The target is a DUF2141 domain-containing protein from Pseudomonadota.

Target sequence: MKRLAILAMLLIATYTQAGELKLELYGQGLAGSQIRVAVYSANAPEQFPRGEKFYRGTASEASSDRLIVLLPDLPSGRYAVAVYADNNRNGRLDRNFLGVPTEIYGFSNNARGRFGPPGFAEAAFELGDGTVAQSIHLK

Starting antibody Fv, numbered sequentially along each chain: VH: QVQLVQSGAEVKKPGASVKVSCKAFGYTFTNYVLHWVRQAPGQGLEWVGWISNLSGKTRYAQKFQGRVTMTRDTSISTAYMELSRLRSDDTAVYYCARFGPVFNDSLVSWGQGTMVTVSS VL: DIQMTQSPSSVSASVGDRVTIACQASQYIVDDLNWYQQRPGKAPQLLIYAASYLASGVPSRFSGSGSGTDFTLTINSLQPEDFATYYCQQSYDDPFTFGGGTKLEIK

Predicted starting complex, target first:
Amino acid sequence: MKRLAILAMLLIATYTQAGELKLELYGQGLAGSQIRVAVYSANAPEQFPRGEKFYRGTASEASSDRLIVLLPDLPSGRYAVAVYADNNRNGRLDRNFLGVPTEIYGFSNNARGRFGPPGFAEAAFELGDGTVAQSIHLK
Amino acid sequence: QVQLVQSGAEVKKPGASVKVSCKAFGYTFTNYVLHWVRQAPGQGLEWVGWISNLSGKTRYAQKFQGRVTMTRDTSISTAYMELSRLRSDDTAVYYCARFGPVFNDSLVSWGQGTMVTVSS
Amino acid sequence: DIQMTQSPSSVSASVGDRVTIACQASQYIVDDLNWYQQRPGKAPQLLIYAASYLASGVPSRFSGSGSGTDFTLTINSLQPEDFATYYCQQSYDDPFTFGGGTKLEIK
Repeated sequence: MKRLAILAMLLIATYTQAGELKLELYGQGLAGSQIRVAVYSANAPEQFPRGEKFYRGTASEASSDRLIVLLPDLPSGRYAVAVYADNNRNGRLDRNFLGVPTEIYGFSNNARGRFGPPGFAEAAFELGDGTVAQSIHLK
Repeated sequence: QVQLVQSGAEVKKPGASVKVSCKAFGYTFTNYVLHWVRQAPGQGLEWVGWISNLSGKTRYAQKFQGRVTMTRDTSISTAYMELSRLRSDDTAVYYCARFGPVFNDSLVSWGQGTMVTVSS
Repeated sequence: DIQMTQSPSSVSASVGDRVTIACQASQYIVDDLNWYQQRPGKAPQLLIYAASYLASGVPSRFSGSGSGTDFTLTINSLQPEDFATYYCQQSYDDPFTFGGGTKLEIK
């Protein structure tokens, strides 16, 4: 029984390619913040970056203006990342009266939208079975 | 699949305390902020506060300040809300709800609710 | 505290009708406005976030609009399962206040 279950799990694993995403996050104001990351997949590109159907989310405490976040075991495919520094840990990107963010943020490929966040295509990158690095400047 | 499972109904006397639990399934508990919202019978929704499950930092609505305490136990993916010095107008259903991802400032997943009845 | 005013407090409508619910904030909240549906005896469910974005699995007959202080939820071609109470909520600043609710009843 256990040997057959283990064998079945191993066979499933050998047919699935998975990679690792290494995020190098940096920016003035990162230190002392809770850094919140959302990873979106190409399966639902319209969800990026606001939709609740993201592939994976993380939160990490930053002790300096540079932070490495490792996201292992991502199936091969296309992804886009949104990140911000949550200074007061309320779980949202704070904005002033004019609607301008008061906390630093960024997107994969350092993408920026014309009138708001970028679309999935501008932030998208390919992930294979190795490690892919994404350097994101939060500002 | 995200799921928040709350503790069962409670009946309390005025002056007592109640502690409601909210166990999270299907996501990494420490990655999200959790909110508490209550609803008195036949009434609307009232925000109680939030807790950062990673840091433990909290924020409470002014009317609950000094009577509510929100905590969590990350080893069992469970948040708690304790309300002290109960009065009859604390009778309500208490919900926990998970806050959304980056750029989504909404309560995306809700627990089933816990009825707390305060009566003499 | 930001006050959220919903109108009407209740509405009666027939299947197939178009229903519009208004929500007004006591100050400018940009687009930090969410809508929730609560069916009798159930927990609320997210319907619309950021004023106009449909939550996953929400039928396209629901739509949201507005920015600043004035917001609208519209239900096109009302269905029997839409009989519920609807709440707006601002997520601009603590405390994250809700509107008083609008009860939608089927004629």

Every structure and every effect on binding described here is a computational prediction, not a measurement.

## Light-chain Y92F

Light-chain Y92, in CDR-L3, rests against target N96 and hydrogen-bonds to the backbone of N96 and F97. The likely effect of Y92F is stronger binding, and this mutant replaces the starting design as the reference.

Phenylalanine gives up those hydrogen bonds, but packs against both residues and keeps a main-chain bond to target R92. The ring seems to matter more here than the hydroxyl.

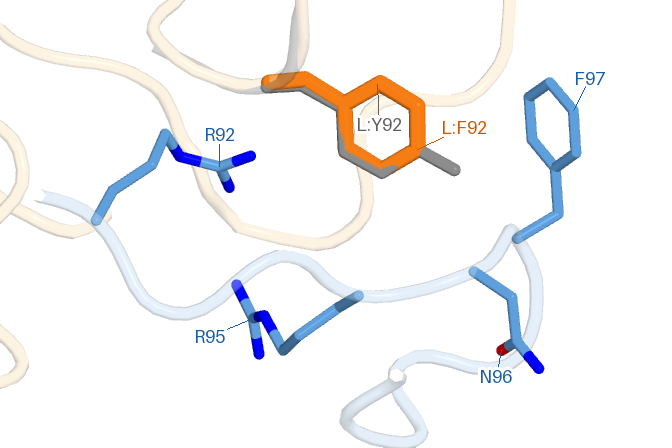
Light-chain Y92F, with the old side chain in gray, the new one in orange, and target R92, R95, N96 and F97 in blue. Each close-up shows one of several predicted models, with close polar atoms joined by dashes; a bond that most other predictions lack is treated as absent in the text.

## Heavy-chain T30D

Heavy-chain T30, in CDR-H1, only grazes target A59. With T30D, the antibody is predicted to bind about as well as before, and the reference stands. The aspartate finds no steady partner, so the position is probably too peripheral to matter much.

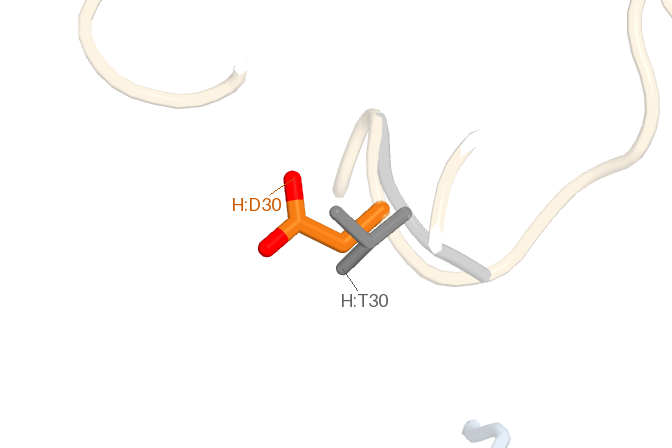
Heavy-chain T30D, with no target residue near enough to draw.

## Heavy-chain N31F

Next door, heavy-chain N31 hydrogen-bonds to the backbone of target G57 and A59 and lies against T58. Compared with the reference, N31F is predicted to reduce affinity.

The ring spreads over target R36, V37, F54 and the G57–A59 strand but cannot replace the amide's hydrogen bonds, and heavy-chain V102 loses touch with target V37 and A82. This stretch of backbone apparently prefers a polar partner.

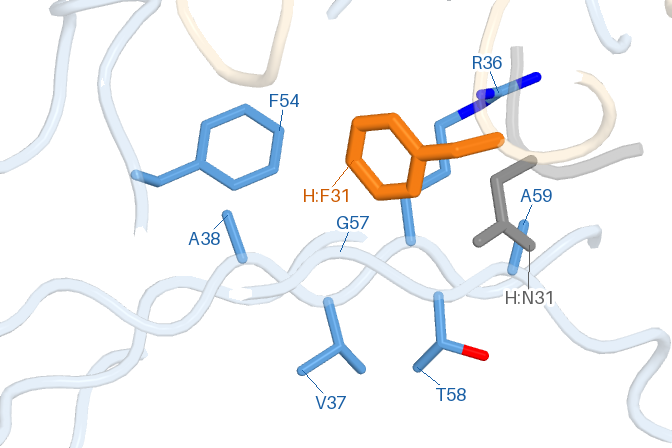
Heavy-chain N31F among target R36, V37, F54, G57, T58 and A59.

## Heavy-chain F99L

Heavy-chain F99, in CDR-H3, sits against target G91 and R92. F99L is expected to strengthen binding and is carried into the reference.

Leucine covers the same residues, while target R92 changes partners. It gains a salt bridge to light-chain D94, losing those to heavy-chain D105 and light-chain D32 along with its bond to the light-chain F92 backbone. The smaller side chain may let the arginine settle more comfortably.

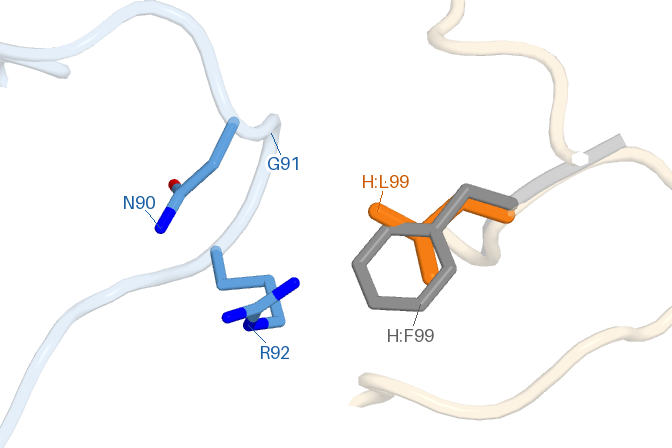
Heavy-chain F99L beside target N90, G91 and R92.

## Light-chain Y49E

Light-chain Y49 is a framework residue lying against target R50. With Y49E, the modelled antibody ends up binding worse.

Glutamate keeps the contact and even forms a salt bridge with R50, but elsewhere heavy-chain K57 leaves target R89 and light-chain S91 loses its main-chain bond to target R92. The ion pair may not repay the loss of a broad ring and the cost of desolvating a carboxylate.

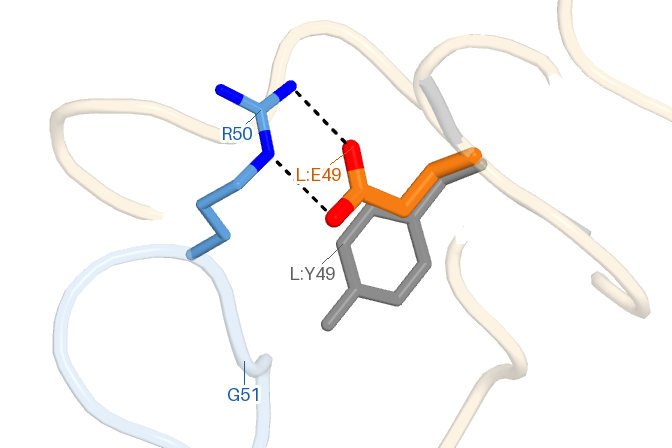
Light-chain Y49E beside target R50 and G51.

## Heavy-chain V102M

Heavy-chain V102, in CDR-H3, meets A38, A82 and Y84 on the target's strands. V102M is predicted to preserve affinity, and valine stays.

Methionine leaves target A38 and reaches L93 and Y105 while retaining A82 and Y84. This patch seems to accept either hydrophobic side chain, with no net reward for the longer reach.

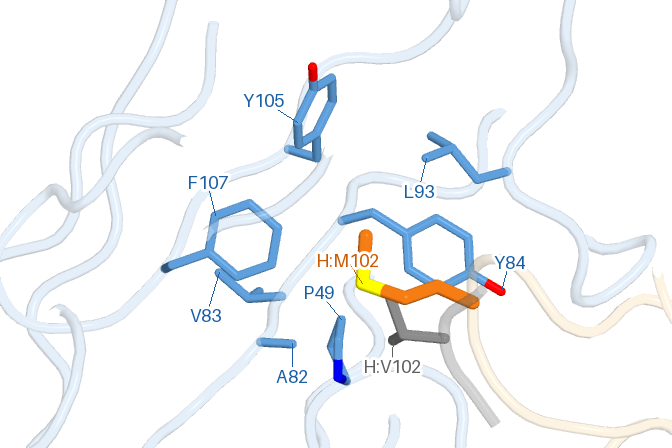
Heavy-chain V102M among target A82, Y84, L93 and Y105.

## Light-chain Y49R

This mutant puts arginine in place of light-chain Y49, the framework tyrosine against target R50. The likely effect is that binding gets neither stronger nor weaker, so tyrosine remains.

Despite their like charges, the new arginine packs against R50, and it hydrogen-bonds to that residue's backbone. Taken with Y49E, this suggests that a large surface to lay along R50 matters more here than opposite charge.

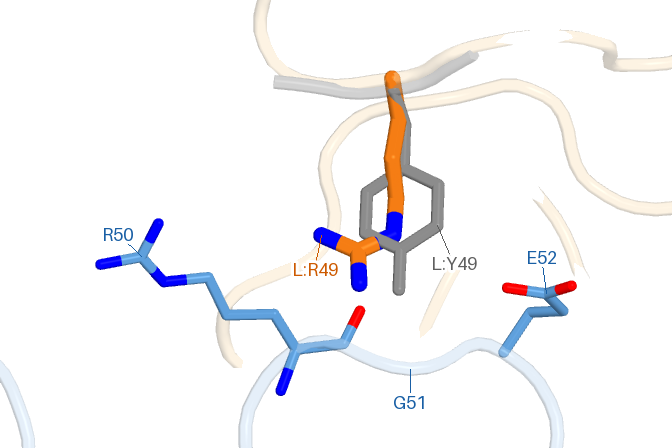
Light-chain Y49R near target R50, G51 and E52.

## Heavy-chain F103E

Heavy-chain F103, in CDR-H3, nestles among target P49, R50, L93, Y105 and F107. With F103E, the antibody is predicted to bind far worse.

Glutamate still touches target R50 and L93 and makes a main-chain bond to R50, but the contacts with P49, Y105 and F107 vanish. The probable cost is lost aromatic packing, compounded by a charge in a largely hydrophobic pocket.

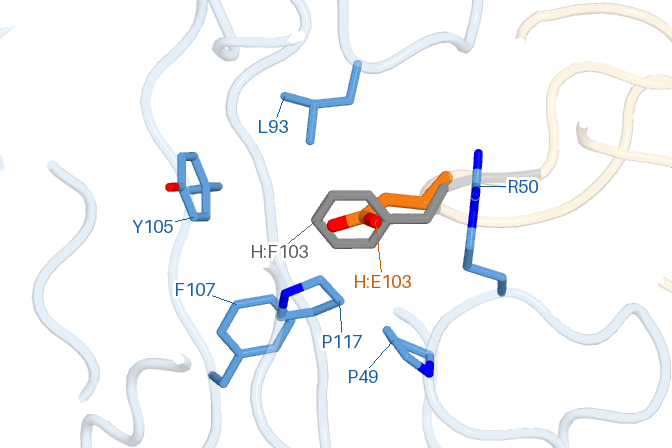
Heavy-chain F103E among target P49, R50, L93, Y105 and F107.

## Light-chain D31W

Light-chain D31, in CDR-L1, forms a salt bridge with target R95. Relative to the reference, D31W lowers the predicted affinity.

Tryptophan leans on R95 without pairing its charge, and light-chain V30 loses contact with the same arginine. At this position, an acid appears to be worth more than a large ring.

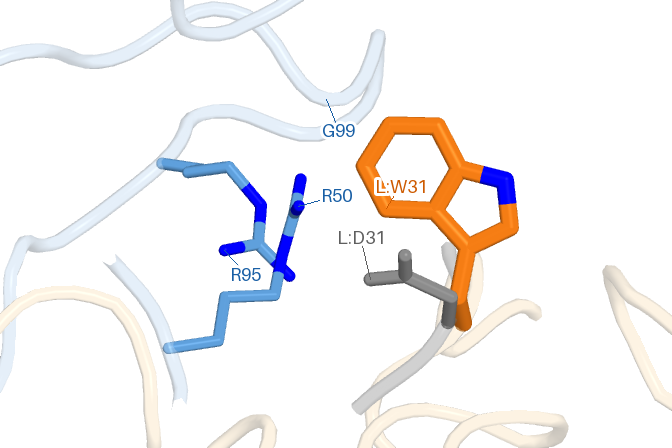
Light-chain D31W near target R50, R95 and G99.

## Heavy-chain H35W

Heavy-chain H35, in CDR-H1, makes only glancing contact with target R92. The expected effect of H35W is weaker binding.

Tryptophan has no lasting contact with the target, yet target R92 switches its salt bridge from light-chain D94 back to heavy-chain D105, and heavy-chain N31 stops packing against target G57. The added bulk may act indirectly, by shifting the surrounding loops.

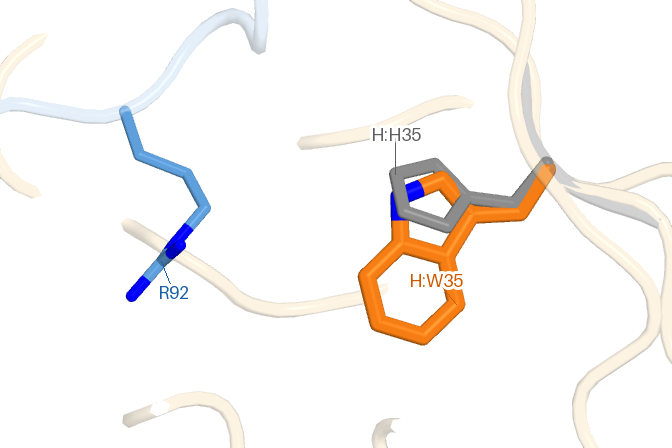
Heavy-chain H35W with target R92.

## Heavy-chain S55Y

Heavy-chain S55, in CDR-H2, just brushes target Q34, E61 and R89. With S55Y, the modelled antibody ends up binding far worse.

Tyrosine packs against E61 and R89, but target Q34 loses both its hydrogen bond to heavy-chain S52 and its contact with heavy-chain L54. A small residue is probably what lets this loop sit close.

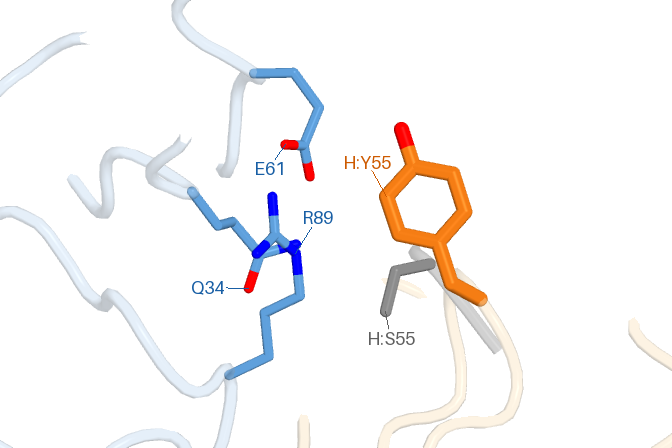
Heavy-chain S55Y among target Q34, E61 and R89.

## Heavy-chain S52N/P101Y

Heavy-chain S52, in CDR-H2, hydrogen-bonds to target Q34, while heavy-chain P101, in CDR-H3, touches target E52. S52N/P101Y is predicted to enhance affinity, and both substitutions join the reference.

Asparagine keeps the bond to target Q34 and also reaches R89, packing against it and bonding to its backbone. Tyrosine lies across target R36, V37, A38, F54 and G57 and hydrogen-bonds to the backbone of V37 and T58, while its main chain bonds to E52. Either could plausibly help, but because they arrive together neither can take the credit.

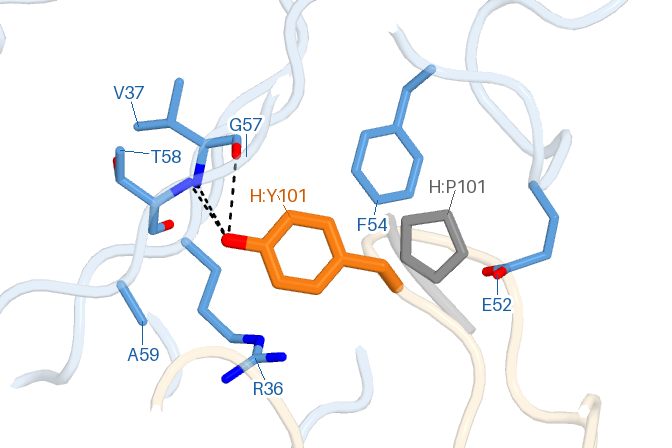
Heavy-chain P101Y among target R36, V37, E52, F54, G57 and T58.

## Heavy-chain N52E/light-chain F92L

Heavy-chain N52 now links target Q34 and R89, and light-chain F92 rests on target R95 and N96. The likely effect of N52E/F92L is that binding gets weaker.

Glutamate holds on to Q34, but loses the bond to the R89 backbone and brings its negative charge near target E61. Leucine only skims target R92 and R95. Repulsion, lost contacts or both could be responsible, and this mutant cannot separate them.

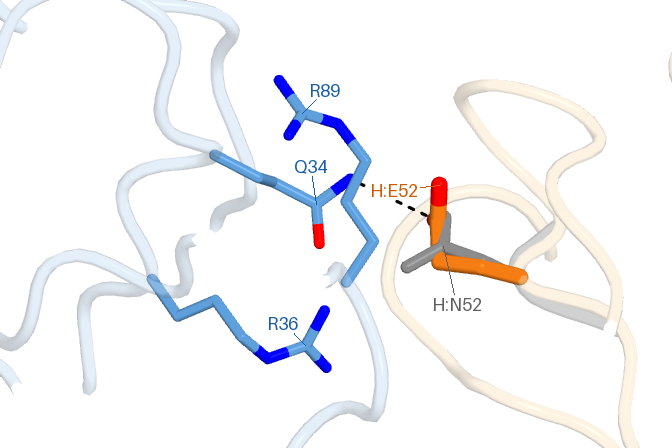
Heavy-chain N52E near target Q34, R36 and R89.

## Light-chain D32S

Light-chain D32, in CDR-L1, is salt-bridged to target R95. With D32S, the antibody is expected to bind about as well as before, and the aspartate is kept.

Serine hydrogen-bonds to R95 instead. That may suffice because light-chain D31 still supplies a countercharge.

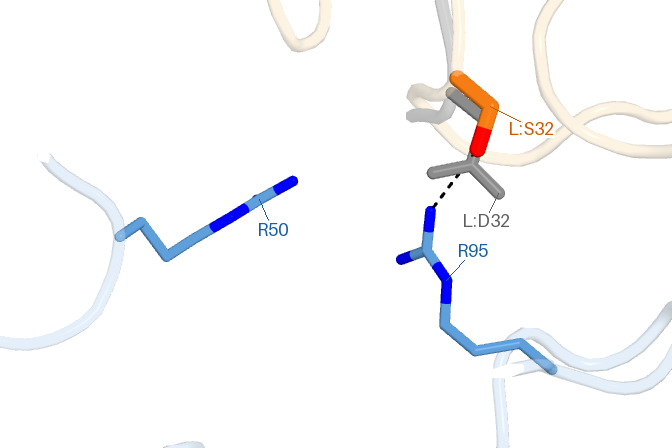
Light-chain D32S beside target R50 and R95.

## Heavy-chain Y101N

Heavy-chain Y101 covers the target surface around R36, F54 and G57 and bonds to the backbone of V37 and T58. Y101N is predicted to preserve affinity, leaving the reference unchanged.

Asparagine keeps the V37 backbone bond and the F54 contact, and adds a hydrogen bond to target R36. Heavy-chain Y32 and V102 also pick up target F54 and V37, respectively. Polar bonding and help from neighbors apparently make up for the missing ring.

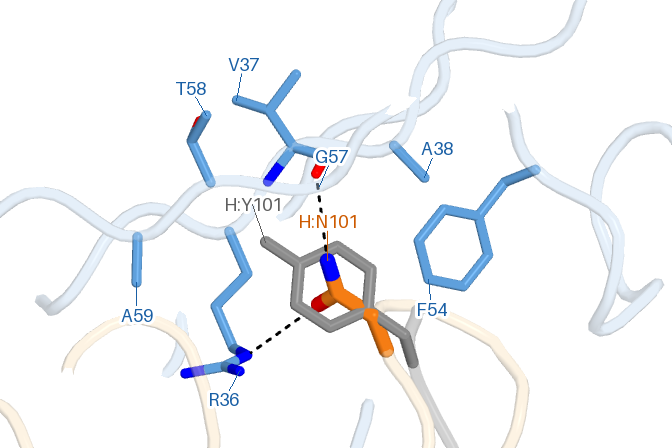
Heavy-chain Y101N among target R36, V37, A38, F54, G57 and T58.

## What this target wants

The best design carries light-chain Y92F and heavy-chain S52N/F99L/P101Y. It is predicted to bind far better than the starting antibody, and its interface is modelled with confidence.

Final sequence: VH: QVQLVQSGAEVKKPGASVKVSCKAFGYTFTNYVLHWVRQAPGQGLEWVGWINNLSGKTRYAQKFQGRVTMTRDTSISTAYMELSRLRSDDTAVYYCARLGYVFNDSLVSWGQGTMVTVSS VL: DIQMTQSPSSVSASVGDRVTIACQASQYIVDDLNWYQQRPGKAPQLLIYAASYLASGVPSRFSGSGSGTDFTLTINSLQPEDFATYYCQQSFDDPFTFGGGTKLEIK

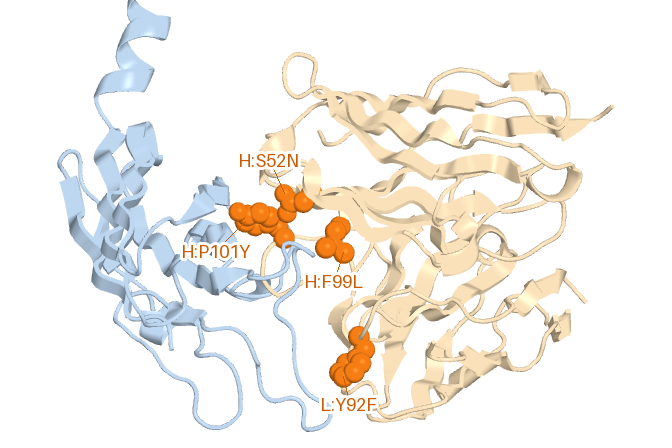
The final complex, with the target in pale blue, the antibody in pale orange, and side chains that differ from the start as orange spheres.

The predictions favor a hydrophobic center built from heavy-chain CDR-H3. That means phenylalanine at 103 against target P49, L93 and F107, valine or methionine at 102 against target A82 and Y84, and leucine over phenylalanine at 99.

Around that center, they favor side chains that hydrogen-bond to the target's backbone: asparagine at heavy-chain 31, and asparagine at heavy-chain 52 in combination with tyrosine or asparagine at 101.

The light chain faces the target's arginines, where the preference depends on position. Light-chain 31 does better with an acid for target R95, while 32 tolerates serine. Light-chain 49 accepts tyrosine or arginine along target R50, and light-chain 92 favors phenylalanine over tyrosine.

The predictions argue against glutamate at heavy-chain 103 or light-chain 49, and against bulky aromatics at heavy-chain 31, 35 and 55 or light-chain 31. An added contact or salt bridge is no guarantee of better predicted binding, especially when existing interactions are lost along the way.